# Reshaping an antibody Fv interface against an Actinomycetota polyketide cyclase family protein

The target, a polyketide cyclase / dehydrase and lipid transport protein: MEKIRAEIVDTGIELFYKTQLDIKAPAKVIFDLIADPKNHQKIDGSGMLKGELKAPDRLYLGASFGMKMKYVIPYIIKNHVVEFEENKSLAWRHLMHNVWRYELVELDPRTTRVIQTWDGRKARSKWWVSDSYQWVPRAMAKTLVRLKEMAEKQVS

The starting Fv: VH: EVQLVQSGAEVKKPGASVKVSCKASGYTDHDAPTHWVRQAPGQGLEWIGGINVAKGKTVYRRKFQGRVTMTADTSTSTVYMELSSLRSEDTAVYYCARSGEVPGFLVWGQGTLVTVSS VL: DVQVTQSPSSLSASVGDRVTITCRSSQSLLDDNGNNTLSWYLHKPGKAPQLLIYEASNRASGVPDRFSGSGSGTDFTLTISSLQPEDFATYYCMQDLQLPWTFGQGTKVEIK

Predicted structure:
Amino acid sequence: MEKIRAEIVDTGIELFYKTQLDIKAPAKVIFDLIADPKNHQKIDGSGMLKGELKAPDRLYLGASFGMKMKYVIPYIIKNHVVEFEENKSLAWRHLMHNVWRYELVELDPRTTRVIQTWDGRKARSKWWVSDSYQWVPRAMAKTLVRLKEMAEKQVS
Amino acid sequence: EVQLVQSGAEVKKPGASVKVSCKASGYTDHDAPTHWVRQAPGQGLEWIGGINVAKGKTVYRRKFQGRVTMTADTSTSTVYMELSSLRSEDTAVYYCARSGEVPGFLVWGQGTLVTVSS
Amino acid sequence: DVQVTQSPSSLSASVGDRVTITCRSSQSLLDDNGNNTLSWYLHKPGKAPQLLIYEASNRASGVPDRFSGSGSGTDFTLTISSLQPEDFATYYCMQDLQLPWTFGQGTKVEIK
């Protein structure tokens, strides 16, 4: 069985990573999955996300939501939604470190191109995020594969 | 809202070490860096270094490199700064402060007086 | 290292006066995004420092409207439009463009 892989797009820009994958589902199905914080652990490609904390049932512009994390030790982070365009885009900022973003481009009624970016270019102390190139692109690529699996299962 | 509460004043002899604690209360983001700033008598503010607990990273001002260690305990949301090989010029009030939500040091601890005397 | 130098070192003023404090950097504090990496703090004896202004001109939450910041690049100003008795303090600017982060020498504001 051939392994499904997301494309890691070379942006040529430090602290700006991009991945994409075509998912055989309508944009609404995919967006609704991402807009539900309970799904974030299920699709997380980093292995560090362990659950939501103080999150709304569905994200909206300006929402705050927490994430329970574990790398070596358990810890907590808090996110703020900074972009929310129904079925098209969703982004959240983590402190002054970075912005995670999903962009959905519907290629036809049953297929959506999902573009995920991590943007650390505006980080206010880039040294805190300077080693992100080691793990972020791979985590994003894996996240898109898991999102594809979940979304396509819902429409099958 | 986060509050930072530091450990109490210390009196030390030259050559000793001191370990100051800084405990965060309320909802906290462990990826928000904690910094240490001191003020010696009659002097201005001086940045010592910082720690990002979530990333397991520290940064120290060069003049303190080798004498300062910053550590954390996430179960209690406490950060520690240990300064070794104390000298009289290390007499100061030591503050912890948080950054990350806005540029700059938004939330400060109350300060810890460390006195180094013979 | 980036140096930031304040002027004056101290001043005396009456309640109601307009007070201006300057901060000059040895190099531009504009980051790659066009933001000025300069903040202002108030420090009273026996208390923790308090953030007043970040990114040269943005007032921190809860800071009275009489405090304002201006300037860009290398030259920055903190203005207190109408000095109040509680504004007796030492004021510091700080740069966070590059490590080590550095404070100005301080400006002590004394009320006559």

The site spanned a target strand around Tyr75 and Ile76, a patch around His94 and Leu95, and a loop and helix carrying Arg124, Trp127 and Trp128. Antibody residues below carry HC or LC for heavy or light chain, and unprefixed residues belong to the target. Numbering is sequential along each chain.

All structures were computer models, and every outcome was predicted from them rather than measured. Each round was compared with the parent sequence, meaning the best design up to that point.

## The heavy-chain loops and the tryptophan helix

Round 1 put alanine in place of HC Asp31, tyrosine in place of HC Lys55 and glutamate in place of HC Ser99, one substitution per heavy-chain CDR. Together they were predicted to stabilize the complex, and all were carried forward.

HC Ala31 still touched His94 but gave up the aspartate's hydrogen bonds to His94 and His97. HC Tyr55 lay against Trp128, as the lysine had, while also reaching Val129 and hydrogen bonding to His94 and Asn98. HC Glu99 formed a salt bridge with Arg124, where serine had made no lasting contact. A hydroxyl-tipped ring plausibly suited the mixed aromatic and polar patch, and an acid suited the arginine, but their contributions could not be separated.

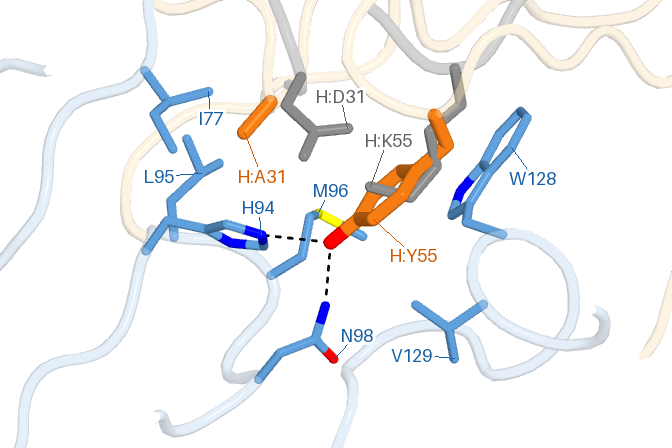
Alanine replacing HC Asp31 and tyrosine replacing HC Lys55 near His94, Asn98 and Trp128, with old side chains gray, new ones orange and target residues blue. These views use one predicted model apiece and draw its polar contacts as dashes; the text counts only contacts that most of the models share.

In round 2, arginine in place of HC Lys57 left predicted stability about the same and was not kept. It preserved this CDR-H2 position's contacts with Trp127, Trp128 and Ser130 and added a salt bridge to Asp131. Either long, basic side chain apparently served.

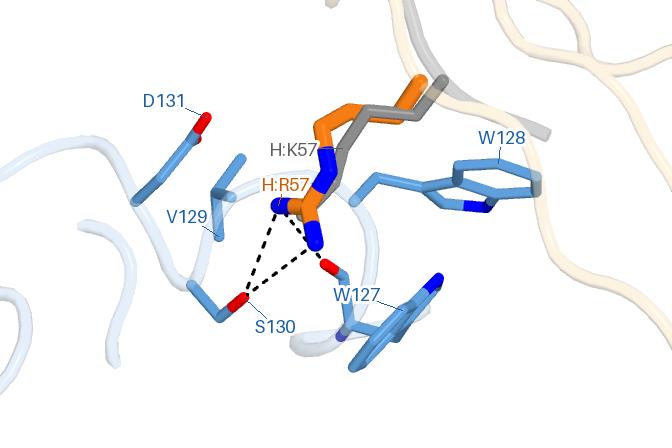
Arginine replacing HC Lys57 beside Trp127, Trp128, Ser130 and Asp131.

## CDR-H1 and the target strand

Round 3 combined asparagine in place of HC Asp29, isoleucine in place of HC Ala32 and aspartate in place of LC Asn33. The set was predicted to destabilize the complex severely. In the parent sequence, HC Asp29 hydrogen bonded to the Lys78 backbone, HC Ala32 touched Leu95 and LC Asn33 rested on Lys122. The variant could not be placed reliably on the target, so the cause remained unclear.

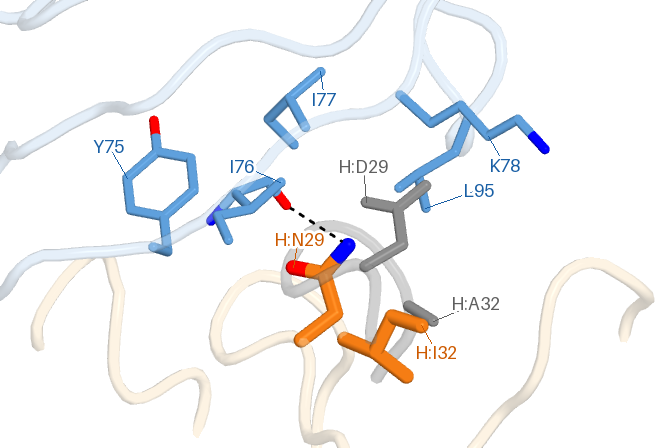
Asparagine replacing HC Asp29 and isoleucine replacing HC Ala32 near Ile77, Lys78 and Leu95.

Valine in place of HC His30, in round 4, brought a large predicted destabilization. Histidine had nestled against Tyr75 and Ile76, hydrogen bonding to the Ile76 backbone through both its main chain and its side chain. No trustworthy model of the variant complex emerged, but valine's side chain cannot hydrogen bond, which may have loosened the hold on the strand.

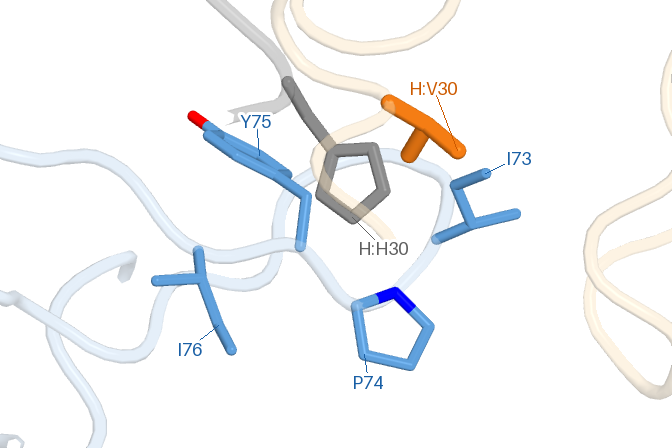
Valine replacing HC His30 next to Tyr75 and Ile76.

## Around Trp127 and the target loops

Round 5 tried methionine in place of HC Val59, which was predicted to be roughly neutral. Valine had touched Trp127 and Trp128 from CDR-H2, whereas methionine met only Trp127. HC Lys57 gained a salt bridge to Asp131, perhaps offsetting the loss. Valine stayed.

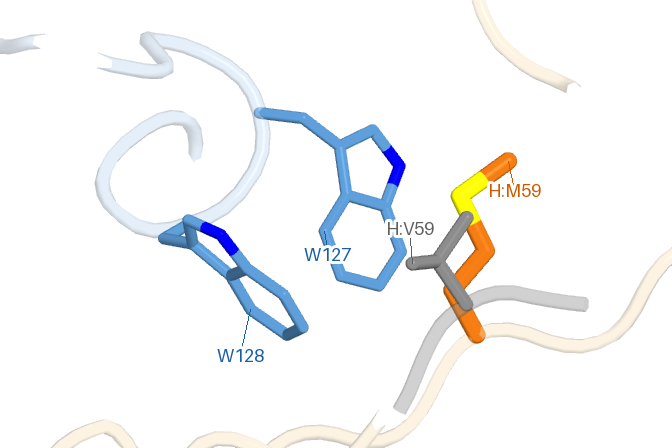
Methionine replacing HC Val59 beside Trp127 and Trp128.

With threonine in place of HC Val102 in round 6, predicted stability hardly moved, and the parent sequence stood. Both residues hydrogen bonded to Arg124 through the CDR-H3 backbone, which probably explains why a similarly shaped side chain made little difference.

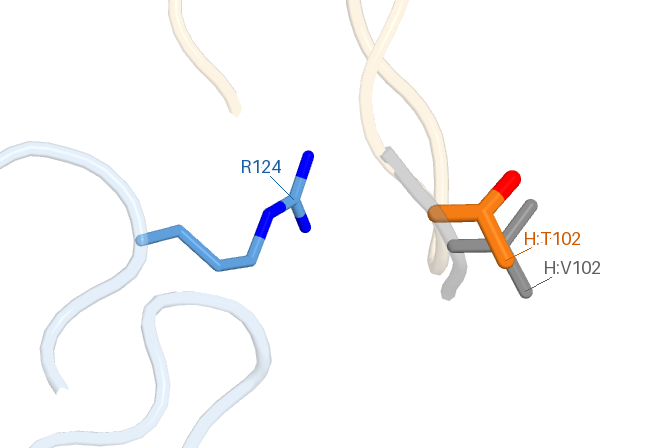
Threonine replacing HC Val102 near Arg124.

Round 7, arginine in place of LC Asn33, was predicted neither to stabilize nor to destabilize the complex appreciably. Either residue leaned on Lys122 from CDR-L1, and the added charge found no salt-bridge partner on the target. Asparagine was retained.

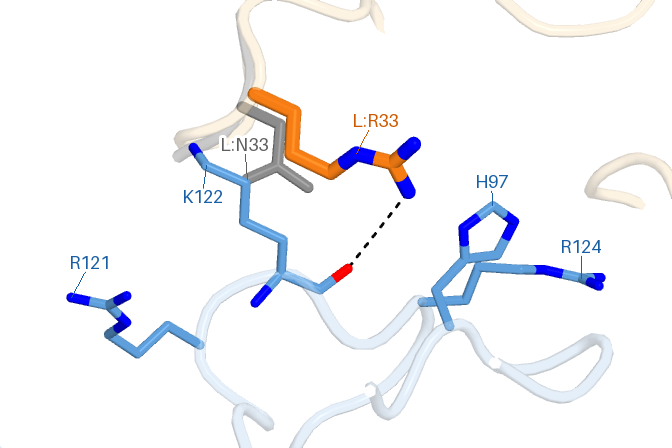
Arginine replacing LC Asn33 near Arg121, Lys122 and Arg124.

In round 8, asparagine in place of HC Gly56 was predicted to stabilize the complex and joined the parent sequence. Glycine had made no persistent contact, while asparagine reached Tyr71, widening the footprint of CDR-H2. Other gains may have contributed: HC Lys57 paired with Asp131, HC Glu101 hydrogen bonded to His80, and LC Asn33 bonded to the Lys122 backbone.

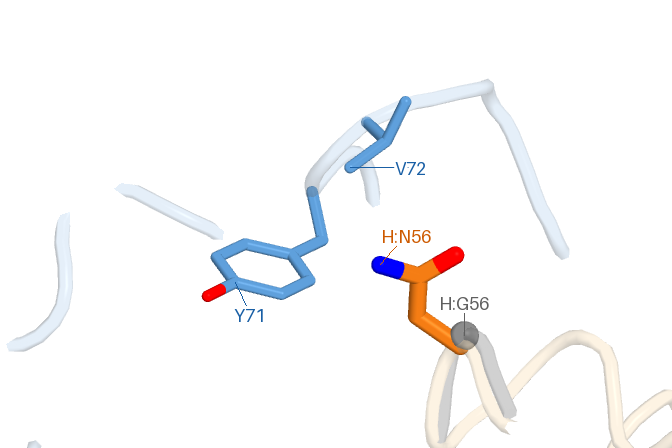
Asparagine replacing HC Gly56 beside Tyr71 and Val72.

## CDR-H3 and the target arginines

Round 9 put aspartate in place of HC Pro103 and was predicted to destabilize the complex. Proline had only grazed Arg124. Aspartate made fuller contact but no salt bridge, and the hydrogen bond from LC Asn33 to Lys122 disappeared. Proline's rigidity may have helped hold the loop in shape.

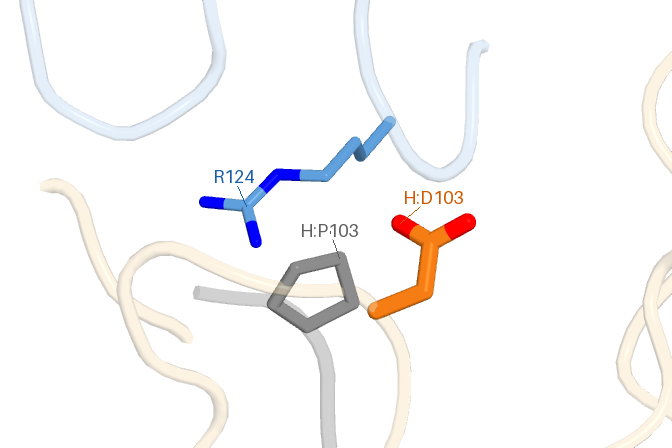
Aspartate replacing HC Pro103 next to Arg124.

Leucine in place of HC Glu101, in round 10, was predicted to be strongly destabilizing. It kept the contact with Leu95 and gained a backbone hydrogen bond to Arg124, but forfeited the salt bridge to Arg93 and the hydrogen bond to His80. Hydrophobic contact apparently could not replace the carboxylate.

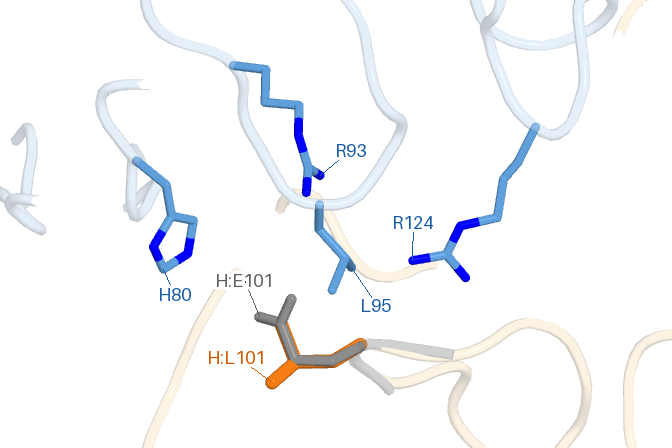
Leucine replacing HC Glu101 among His80, Arg93, Leu95 and Arg124.

## The surface facing Leu95, Met96 and the tryptophans

Round 11 introduced aspartate in place of HC Gly50, with a steep fall in predicted stability. This CDR-H2 glycine had scarcely reached Trp128. Aspartate pressed against the ring, and LC Asn33 lost its hydrogen bond to Lys122. There was probably little room for a side chain here, particularly a charged one.

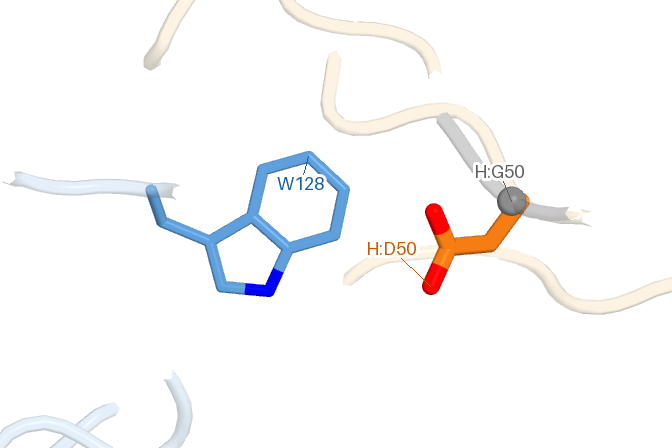
Aspartate replacing HC Gly50 beside Trp128.

In round 12, lysine in place of HC Ala32 was predicted to destabilize the complex greatly. Alanine had just brushed Leu95. Lysine made firmer contact, but the hydrogen bonds from HC Glu101 to His80 and from LC Asn33 to Lys122 were lost, suggesting that bulk in CDR-H1 disturbed other loops.

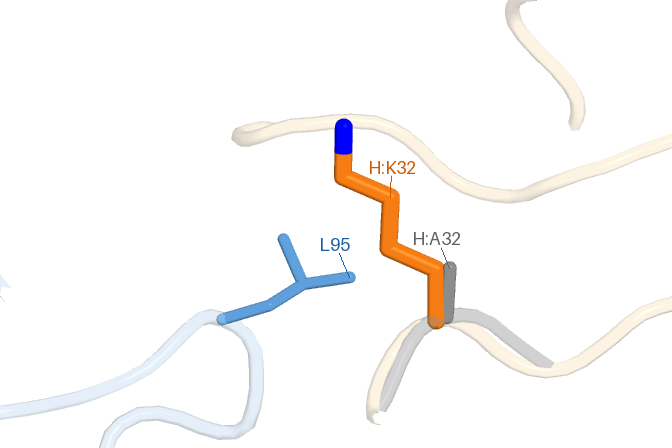
Lysine replacing HC Ala32 next to Leu95.

Round 13 combined leucine in place of HC Asn52, threonine in place of LC Leu99 and tyrosine in place of LC Trp101. A much less stable complex was predicted. HC Leu52 still met Trp128 and LC Thr99 still met Trp127. LC Tyr101 hydrogen bonded to Ser125 and Trp128, where tryptophan had only skimmed Ser125.

However, HC Tyr55 came off Trp128, HC His30 lost its packing against Ile76, and HC Lys57 lost its bond to the Trp127 backbone. These disruptions may have outweighed the new bonds, though no single substitution could be blamed.

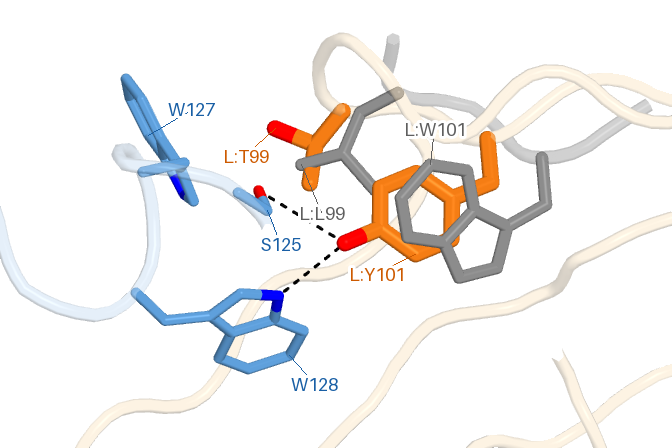
Tyrosine replacing LC Trp101 and threonine replacing LC Leu99 near Ser125, Trp127 and Trp128.

Threonine in place of HC Ala32, in round 14, was predicted to destabilize the complex sharply. It touched Met96 as well as Leu95, yet the same hydrogen bonds vanished as with lysine. Even a modest, uncharged enlargement seemed too much, consistent with the isoleucine-containing variant in round 3.

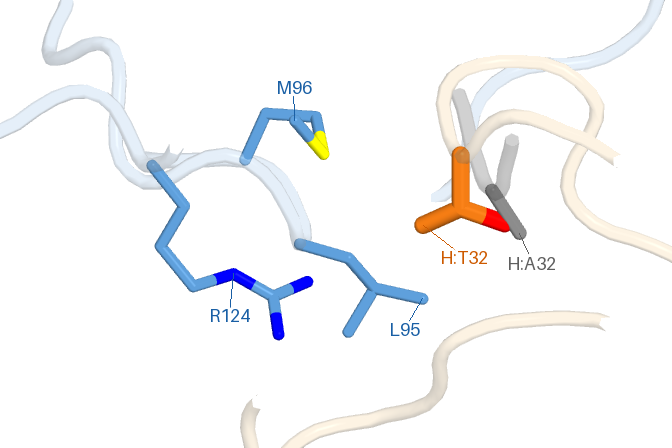
Threonine replacing HC Ala32 near Leu95, Met96 and Arg124.

Round 15 tested methionine in place of HC Pro33, at a heavy cost in predicted stability. Proline had contacted both Met96 and Trp128, and methionine kept only Trp128. Hydrogen bonds also rearranged around HC Lys57 and CDR-H3. The compact ring likely provided both a close fit and a constraint on CDR-H1.

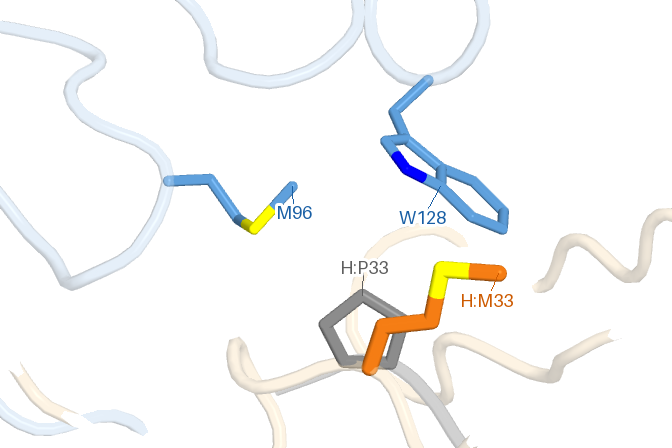
Methionine replacing HC Pro33 beside Met96 and Trp128.

Round 16 put tyrosine in place of HC Gly50, threonine in place of HC Glu101 and isoleucine in place of LC Leu99. These were predicted to destabilize the complex severely, and no dependable binding arrangement emerged. Crowding at Trp128 and removal of the Arg93 salt bridge would fit rounds 11 and 10, but altered light-chain packing against Trp127 could not be excluded.

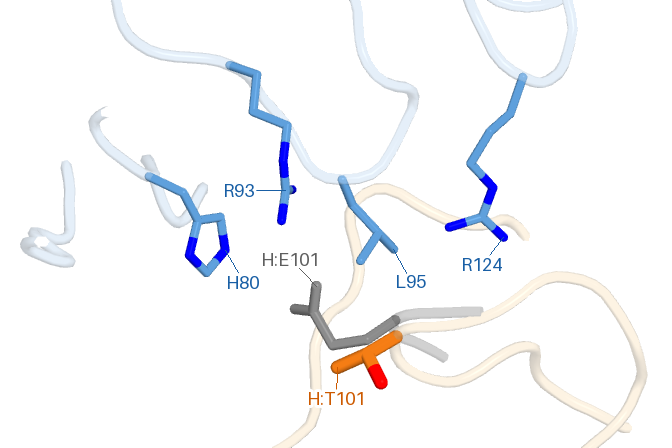
Threonine replacing HC Glu101 near His80, Arg93, Leu95 and Arg124, with the variant laid onto the earlier design's pose.

In round 17, leucine in place of LC Trp101 was predicted to stabilize the complex and was kept. This CDR-L3 position traded a glancing contact with Ser125 for packing against Trp127, whose ring plausibly suited the smaller hydrophobic side chain. HC Glu101 gained a backbone hydrogen bond to Arg124 while losing its bond to His80, and HC Lys57 lost its bond to the Trp127 backbone. Neither lost bond therefore appeared essential.

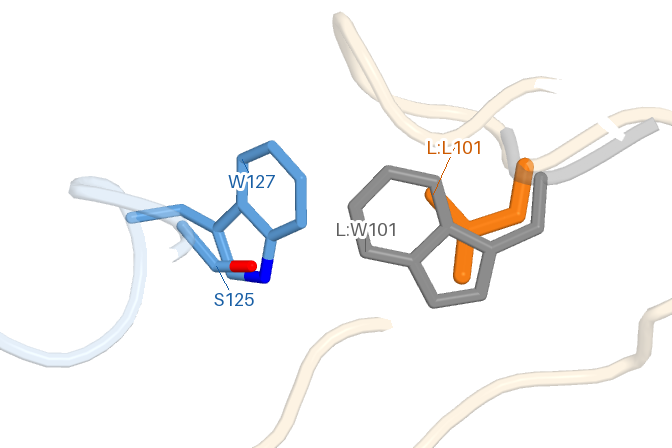
Leucine replacing LC Trp101 near Ser125 and Trp127.

## The whole interface

The best design overall came from round 17: VH: EVQLVQSGAEVKKPGASVKVSCKASGYTDHAAPTHWVRQAPGQGLEWIGGINVAYNKTVYRRKFQGRVTMTADTSTSTVYMELSSLRSEDTAVYYCAREGEVPGFLVWGQGTLVTVSS VL: DVQVTQSPSSLSASVGDRVTITCRSSQSLLDDNGNNTLSWYLHKPGKAPQLLIYEASNRASGVPDRFSGSGSGTDFTLTISSLQPEDFATYYCMQDLQLPLTFGQGTKVEIK

It carried HC Ala31, HC Tyr55, HC Asn56, HC Glu99 and LC Leu101, and was predicted to form a far more stable complex than the starting Fv.

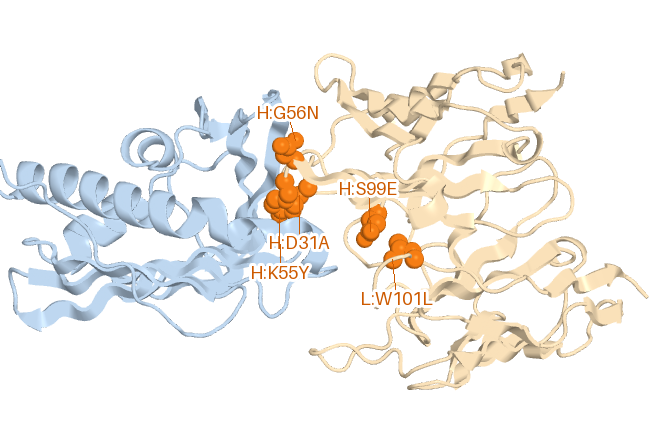
The whole final complex, with the target pale blue, the binder pale orange and side chains that differ from the start as orange spheres.

Along the target strand, the predictions favored keeping HC His30 hydrogen bonded to Ile76, with HC Asn56 reaching nearby Tyr71. Opposite the arginines they favored acids: HC Glu101 for Arg93 and HC Glu99 for Arg124. Around Trp127 and Trp128 they favored close hydrophobic or aromatic packing from HC Pro33, HC Tyr55 and LC Leu101, with either lysine or arginine at HC 57 facing Asp131. Support for HC Tyr55 and HC Glu99 came only as a group with HC Ala31.

The predictions argued against enlarging HC Ala32 or HC Gly50, removing the charge of HC Glu101, or giving up HC His30, HC Pro33 or HC Pro103. Extra local contact was often a poor trade when it unsettled the surrounding loops.